# Sixteen-residue-free reading of a nanobody interface: binding a viral minor tail protein

A tryptophan on a strand marks this site on the target, a viral minor tail protein. Beside it lie a methionine, two tyrosines and a helix.

Target sequence: MAVFKKTEIVDGRQFTGGAQNGTNLVQWILSGGGQAMWYSAYRKAPESIVLNRSISPLGFDKVYVGDWIIRKQDGEFIALRPQDLDSEGYEIQ

Starting nanobody: QVQLVESGGGLVQAGGSLRLSCAVSGRILSINNMGWFRQAPGKEREFVATIKWSDGSTLYADSVKGRFTISRDTAKNMVFLQMNSLKIEDTALYYCAVVALQLDEEDGRRYAMTYWGQGTQVTVSS

In silico complex, binder last:
């Protein structure tokens, strides 16, 4: 019996906060065929990116400062908390 | 409220040139990027080119590098796409897009999103 492992390299960017970073992420996602919006903090709601995803129950996922946005090989954009990177099989190069 | 108006599409022979224009109007705080996308029948919409508003830096899809040039007029909030050496494969509906920072008039919150034009048809014949 043979056991195989396949590794893929993907582009990921961290949401570090602020209008410039948030807007640059929206543009990066757009250029890659995704859709997103950035929102400043408001009252008790923290700063966020709304990442459109058709498979999510609401049609989107929220991305908070510190989270990573990853463009998968199939072109889909996903978001992962930093603590979930290892368990999801991601390693920063 | 925010409107993008494309123009300059049409029918052109292979090897020919066209120049697309897009103007942004309406209330916005600032433009981050403007760009062009295209969609051929039966295909997914694809990125063509973008230009960063702050410094004019550009990014192109590999399929158009060397043939297409994006440029901007910051005074008029316009973006242009000069398309040279056109191929039949360039036939598509071409969309202008803008990534813009906005102010929500109800609550004063800032946000950034993408606005799209209606598209202008480019048809390249042999």

All structures and binding outcomes here are computed rather than measured. Numbering runs sequentially along each chain, without an antibody scheme, and every mutation is in the nanobody.

Initially, the nanobody's CDR3 loop follows the target strand, with backbone hydrogen bonds from Ala112 to target Trp38 and from Arg110 to target Ser40. CDR1, CDR2 and the framework meet the helix. Each step modifies the working design, the best so far.

1. Q: What does p.Met113Ile do in CDR3? A: Predicted affinity is much lower. Methionine rests against target Met37, whereas the isoleucine variant cannot be placed reliably. Branching next to the backbone may fit poorly here.

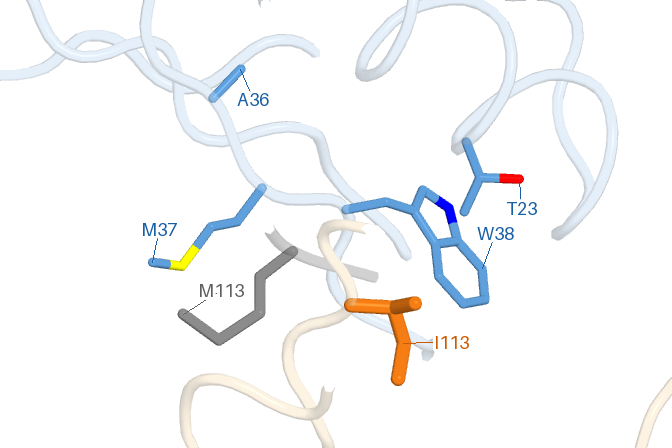
The p.Met113Ile site, with the old side chain gray, the new one orange, and target residues, including Met37 and Trp38, blue. These views use one predicted model apiece and draw its polar contacts as dashes; only those that persist from model to model count as bonds in the text.

2. Q: How does p.Asn32Asp/p.Arg109Tyr/p.Thr114Lys fare? A: It gives far lower predicted affinity. Originally, Asn32 in CDR1 hydrogen-bonds to target Asn24, Arg109 touches target Tyr39, Ser40 and Tyr42, and Thr114 meets target Leu30. The variant has no dependable pose, and no single mutation can be blamed.

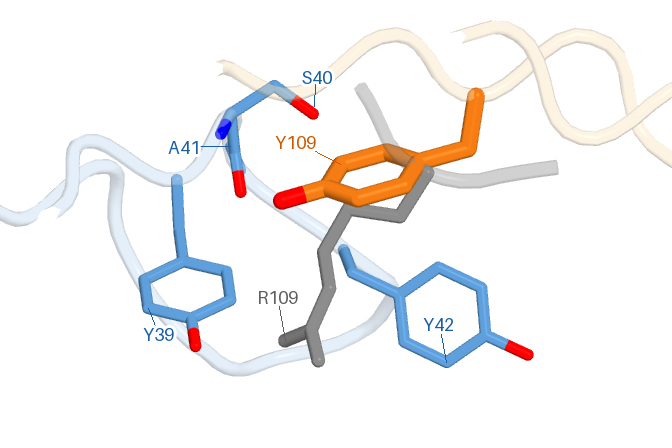
The p.Arg109Tyr mutation, overlaid on the earlier pose near target Tyr39, Ser40 and Tyr42.

3. Q: What about p.Met113Leu? A: Predicted affinity is higher, and leucine enters the working design. It keeps the contact with target Met37, which binder Tyr111 gives up, while binder Leu101 reaches target Ala19. Leucine branches farther from the backbone than isoleucine, which may suit this hydrophobic spot.

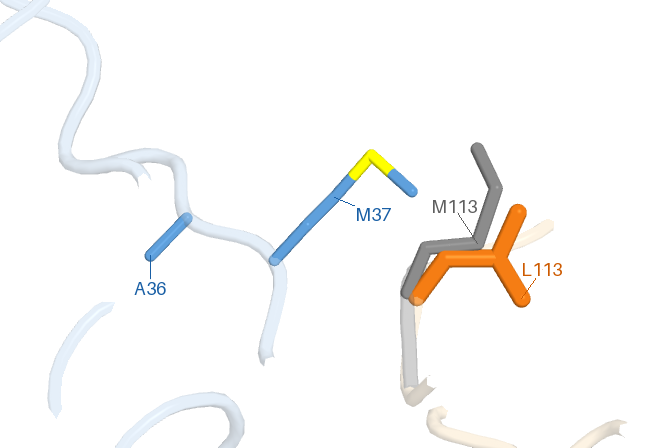
The p.Met113Leu mutation beside target Ala36 and Met37.

4. Q: What follows from p.Asn33Gln/p.Val99Ser/p.Arg110Asn? A: Much lower predicted affinity. Beforehand, Asn33 in CDR1 touches target Gln27, Val99 in CDR3 meets target Val26 and Gln27, and Arg110 lies against target Trp38. No trustworthy pose emerges afterward, and the three effects cannot be separated.

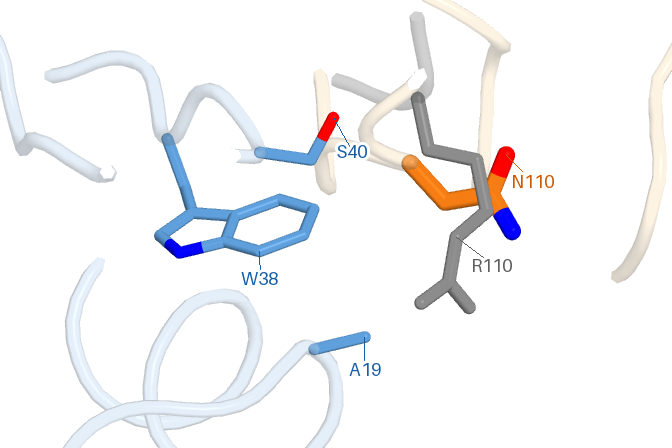
The p.Arg110Asn mutation, superimposed on the earlier pose by target Trp38 and Ser40.

5. Q: Where does p.Leu113Tyr lead? A: To far lower predicted affinity, so leucine stays. Tyrosine still touches target Met37, binder Phe37 gains contact with target Ser31, and binder Arg109 bonds to the target's Ser40 backbone. These contacts do not explain the loss.

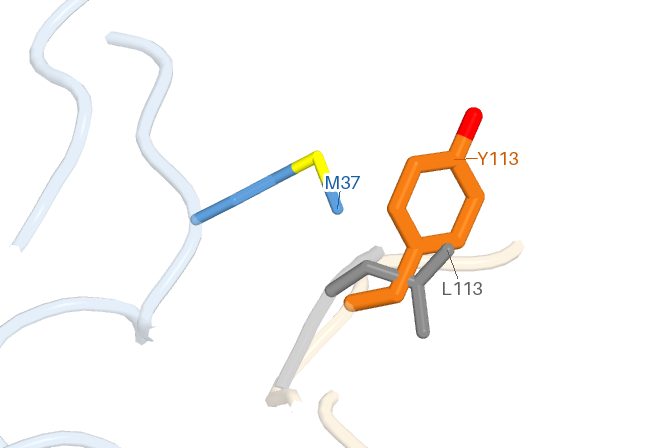
The p.Leu113Tyr mutation next to target Met37.

6. Q: How is p.Leu101Ile received in CDR3? A: Predicted affinity ends up much lower. Leucine spans target Ala19, Thr23 and Trp38, but with its isomer the binding geometry is uncertain. Both are hydrophobic and equal in size, so shape probably matters.

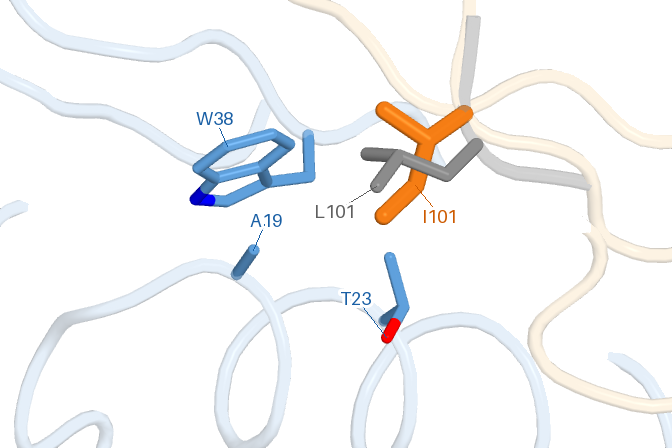
The p.Leu101Ile mutation among target Ala19, Thr23 and Trp38.

7. Q: And p.Val99Ile? A: The variant has far lower predicted affinity. Isoleucine keeps valine's contacts with target Val26 and Gln27 and adds Leu30. Although other contacts appear too, binder Asn32 loses its bond to target Asn24, and binder Leu101 leaves target Ala19. Those losses may outweigh the gains.

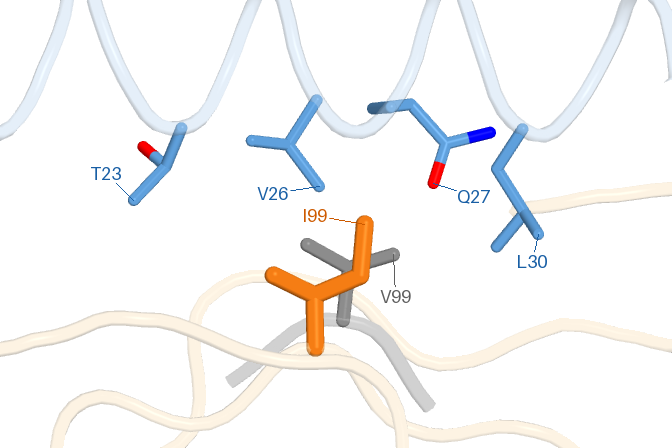
The p.Val99Ile mutation facing target Val26, Gln27 and Leu30.

8. Q: What comes of p.Val99Met/p.Asp107Val/p.Ala112Val? A: Predicted affinity is much lower. In the working design, Val99 meets the target helix, Asp107 touches target Tyr42, and Ala112 sits against target Thr23 and Trp38. The variant yields no convincing complex. Crowding at binder position 112 is plausible, but that mutation is not tested alone.

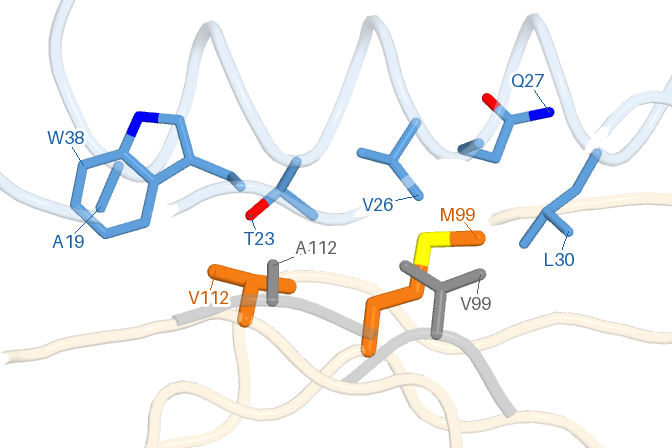
The p.Ala112Val/p.Val99Met mutations near target Thr23, Val26, Gln27 and Trp38.

9. Q: What is the effect of p.Asp107Asn? A: Higher predicted affinity, so the mutation is kept. Contact with target Tyr42 persists, and binder Arg109 gains a hydrogen bond to the target's Ser40 backbone. A neutral amide may sit more comfortably than a negative charge beside the aromatic ring.

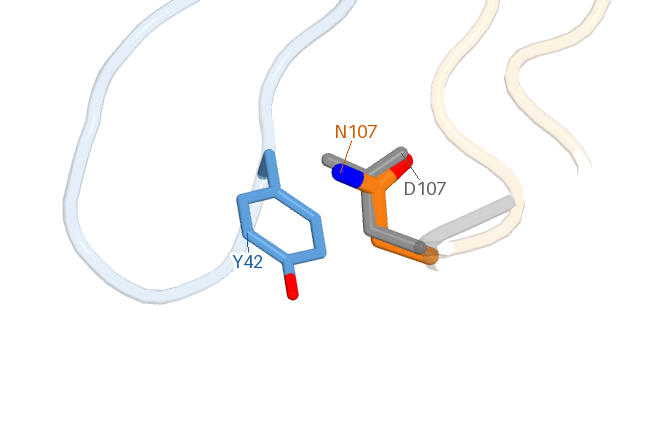
The p.Asp107Asn mutation alongside target Tyr42.

10. Q: How does CDR1 take p.Asn32Gln? A: Predicted affinity is far lower. Both amides touch target Thr23, but the longer one hydrogen-bonds to it instead of to target Asn24. Binder Ala112 also loses contact with target Thr23. Asparagine's reach seems better matched to this pose.

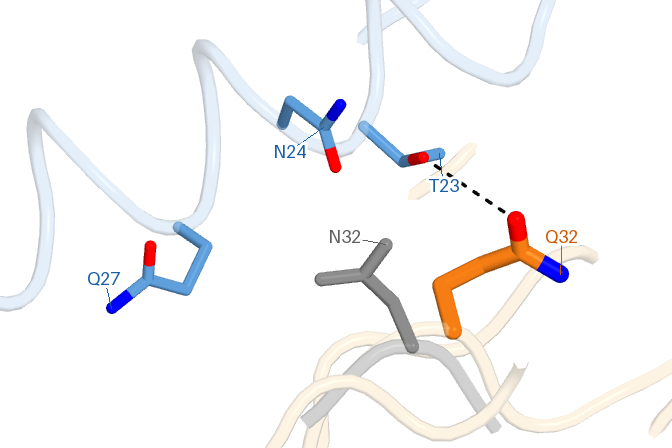
The p.Asn32Gln mutation by target Thr23, Asn24 and Gln27.

11. Q: What happens with p.Arg110His? A: Predicted affinity is lower. Histidine preserves both the packing against target Trp38 and the backbone's hydrogen bonds to target Ser40, so the contacts leave the difference unexplained.

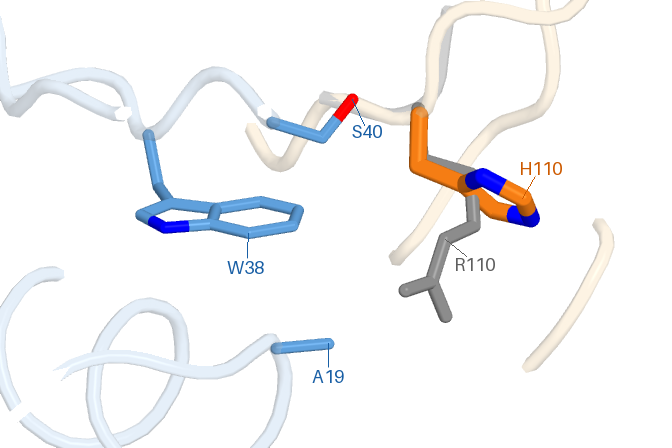
The p.Arg110His mutation with target Ala19, Trp38 and Ser40.

12. Q: And next door, p.Arg109Leu? A: Predicted affinity is higher, and the working design adopts it. Leucine gives up arginine's bond to the target's Ser40 backbone but still lies against target Tyr39 and Tyr42. Those rings may prefer a compact, uncharged partner.

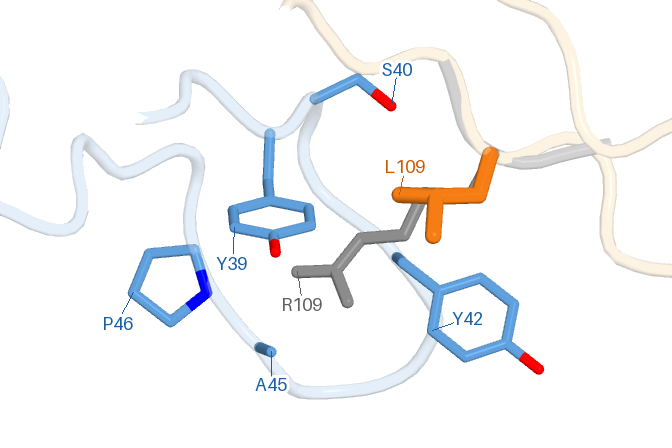
The p.Arg109Leu mutation near target Tyr39, Ser40 and Tyr42.

13. Q: What does p.Asn32Thr bring? A: Much lower predicted affinity. Threonine touches target Thr23 but lacks the bond to target Asn24, while binder Leu101 and Ala112 lose target Ala19 and Thr23, respectively. As with glutamine, the missing bond may be responsible.

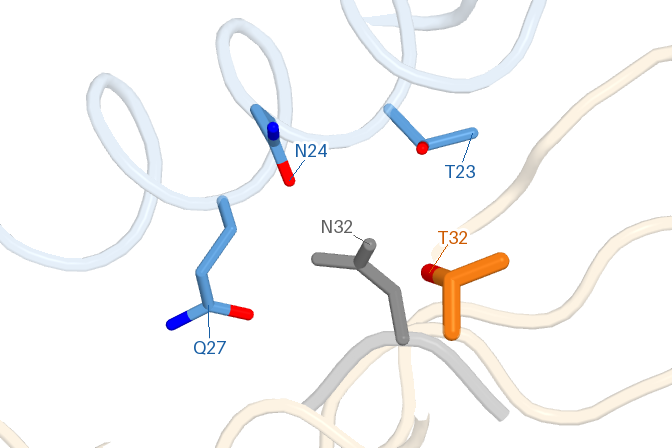
The p.Asn32Thr mutation beside target Thr23, Asn24 and Gln27.

14. Q: How does p.Val99His/p.Ala112Gly/p.Leu113Trp turn out? A: Predicted affinity is higher, and all three are carried forward. The nanobody shifts on the target. His99 and Trp113 both meet target Leu30, whereas valine touches target Val26 and Gln27, and leucine target Met37. Gly112 only grazes the surface, losing alanine's backbone pairing with target Trp38.

In the new arrangement, binder Tyr111 pairs with target Trp38, and binder Leu109 with target Ser40. Binder Asn32 moves to target Gln27, binder Asn33 to target Leu30, and the backbone of binder Glu105 bonds to target Tyr42. Glycine's flexibility might let the two rings settle on the helix, but the credit belongs to the combination.

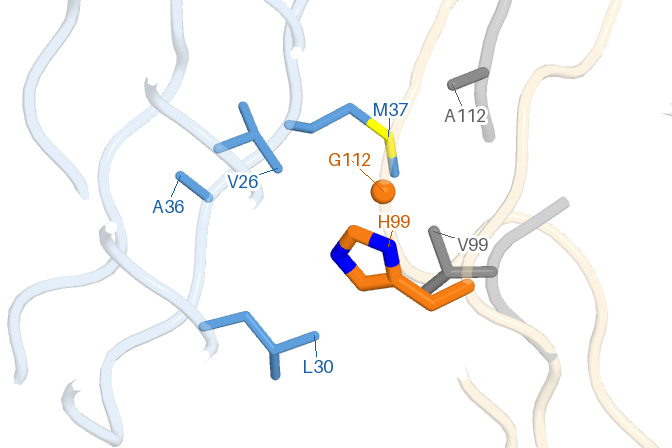
The p.Ala112Gly/p.Val99His mutations near target Val26, Leu30, Ala36 and Met37, with the old binder overlaid on the new pose.

15. Q: What does p.Tyr111Phe do? A: Predicted affinity is essentially unchanged, and tyrosine stays. Phenylalanine retains the packing with target Thr23, Val26 and Trp38, along with the backbone pairing, but loses the contact and hydrogen bond with target Gln27. The hydroxyl therefore appears to add little.

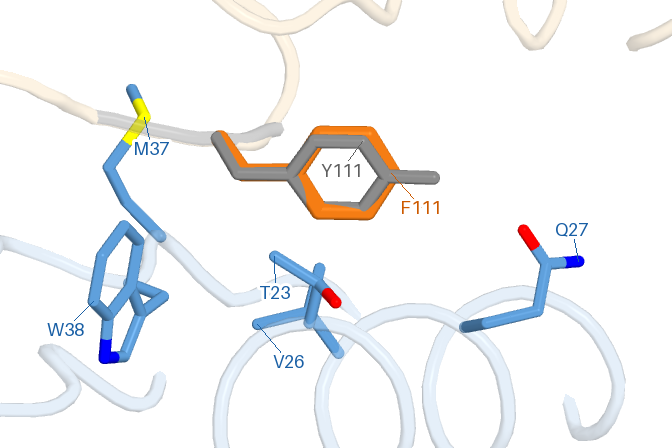
The p.Tyr111Phe mutation among target Thr23, Val26, Gln27 and Trp38.

16. Q: What results from p.Lys52Arg/p.Leu109Arg/p.Thr114Tyr? A: Predicted affinity is far lower. Lys52 in CDR2 has no consistent partner, Leu109 now rests on target Trp38 while pairing with target Ser40, and Thr114 touches target Met37. The variant finds no reliable placement. Restoring arginine reverses step 12, but its share of the loss is unknown.

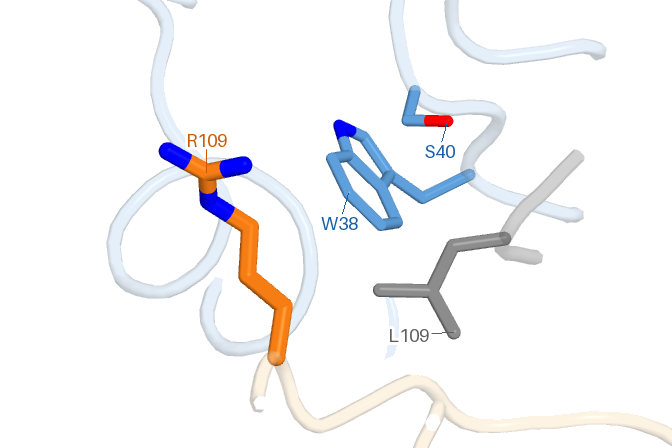
The p.Leu109Arg mutation, laid over the earlier pose by target Trp38 and Ser40.

The best design comes from step 14 and has far higher predicted affinity than the start, with a confidently modelled interface. It carries p.Val99His/p.Asp107Asn/p.Arg109Leu/p.Ala112Gly/p.Met113Trp.

Final sequence: QVQLVESGGGLVQAGGSLRLSCAVSGRILSINNMGWFRQAPGKEREFVATIKWSDGSTLYADSVKGRFTISRDTAKNMVFLQMNSLKIEDTALYYCAVHALQLDEENGLRYGWTYWGQGTQVTVSS

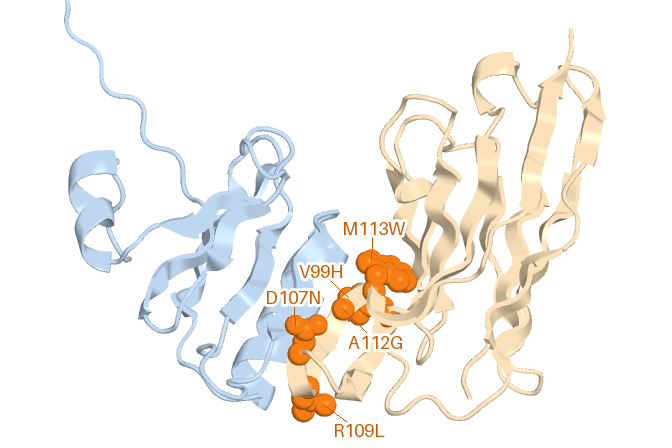
The whole final complex, with the target pale blue, the binder pale orange, and side chains that differ from the start as orange spheres.

What does this target want? The predictions favor a CDR3 whose backbone pairs with target Trp38 and Ser40, a feature of both poses. In the final binder, that job falls to an aromatic ring at 111 and leucine at 109. A neutral amide at binder position 107 meets target Tyr39, while binder Arg110 and Thr114 cover target Met37. Binder His99, Gly112 and Trp113 are favored as a set, with both rings against target Leu30.

In the earlier pose, the predictions disfavor isoleucine at binder positions 99, 101 and 113, tyrosine at 113, histidine at 110, and replacements for Asn32 that lose its bond to target Asn24. Those preferences may depend on the pose, since a shift gives the same side chain new neighbors.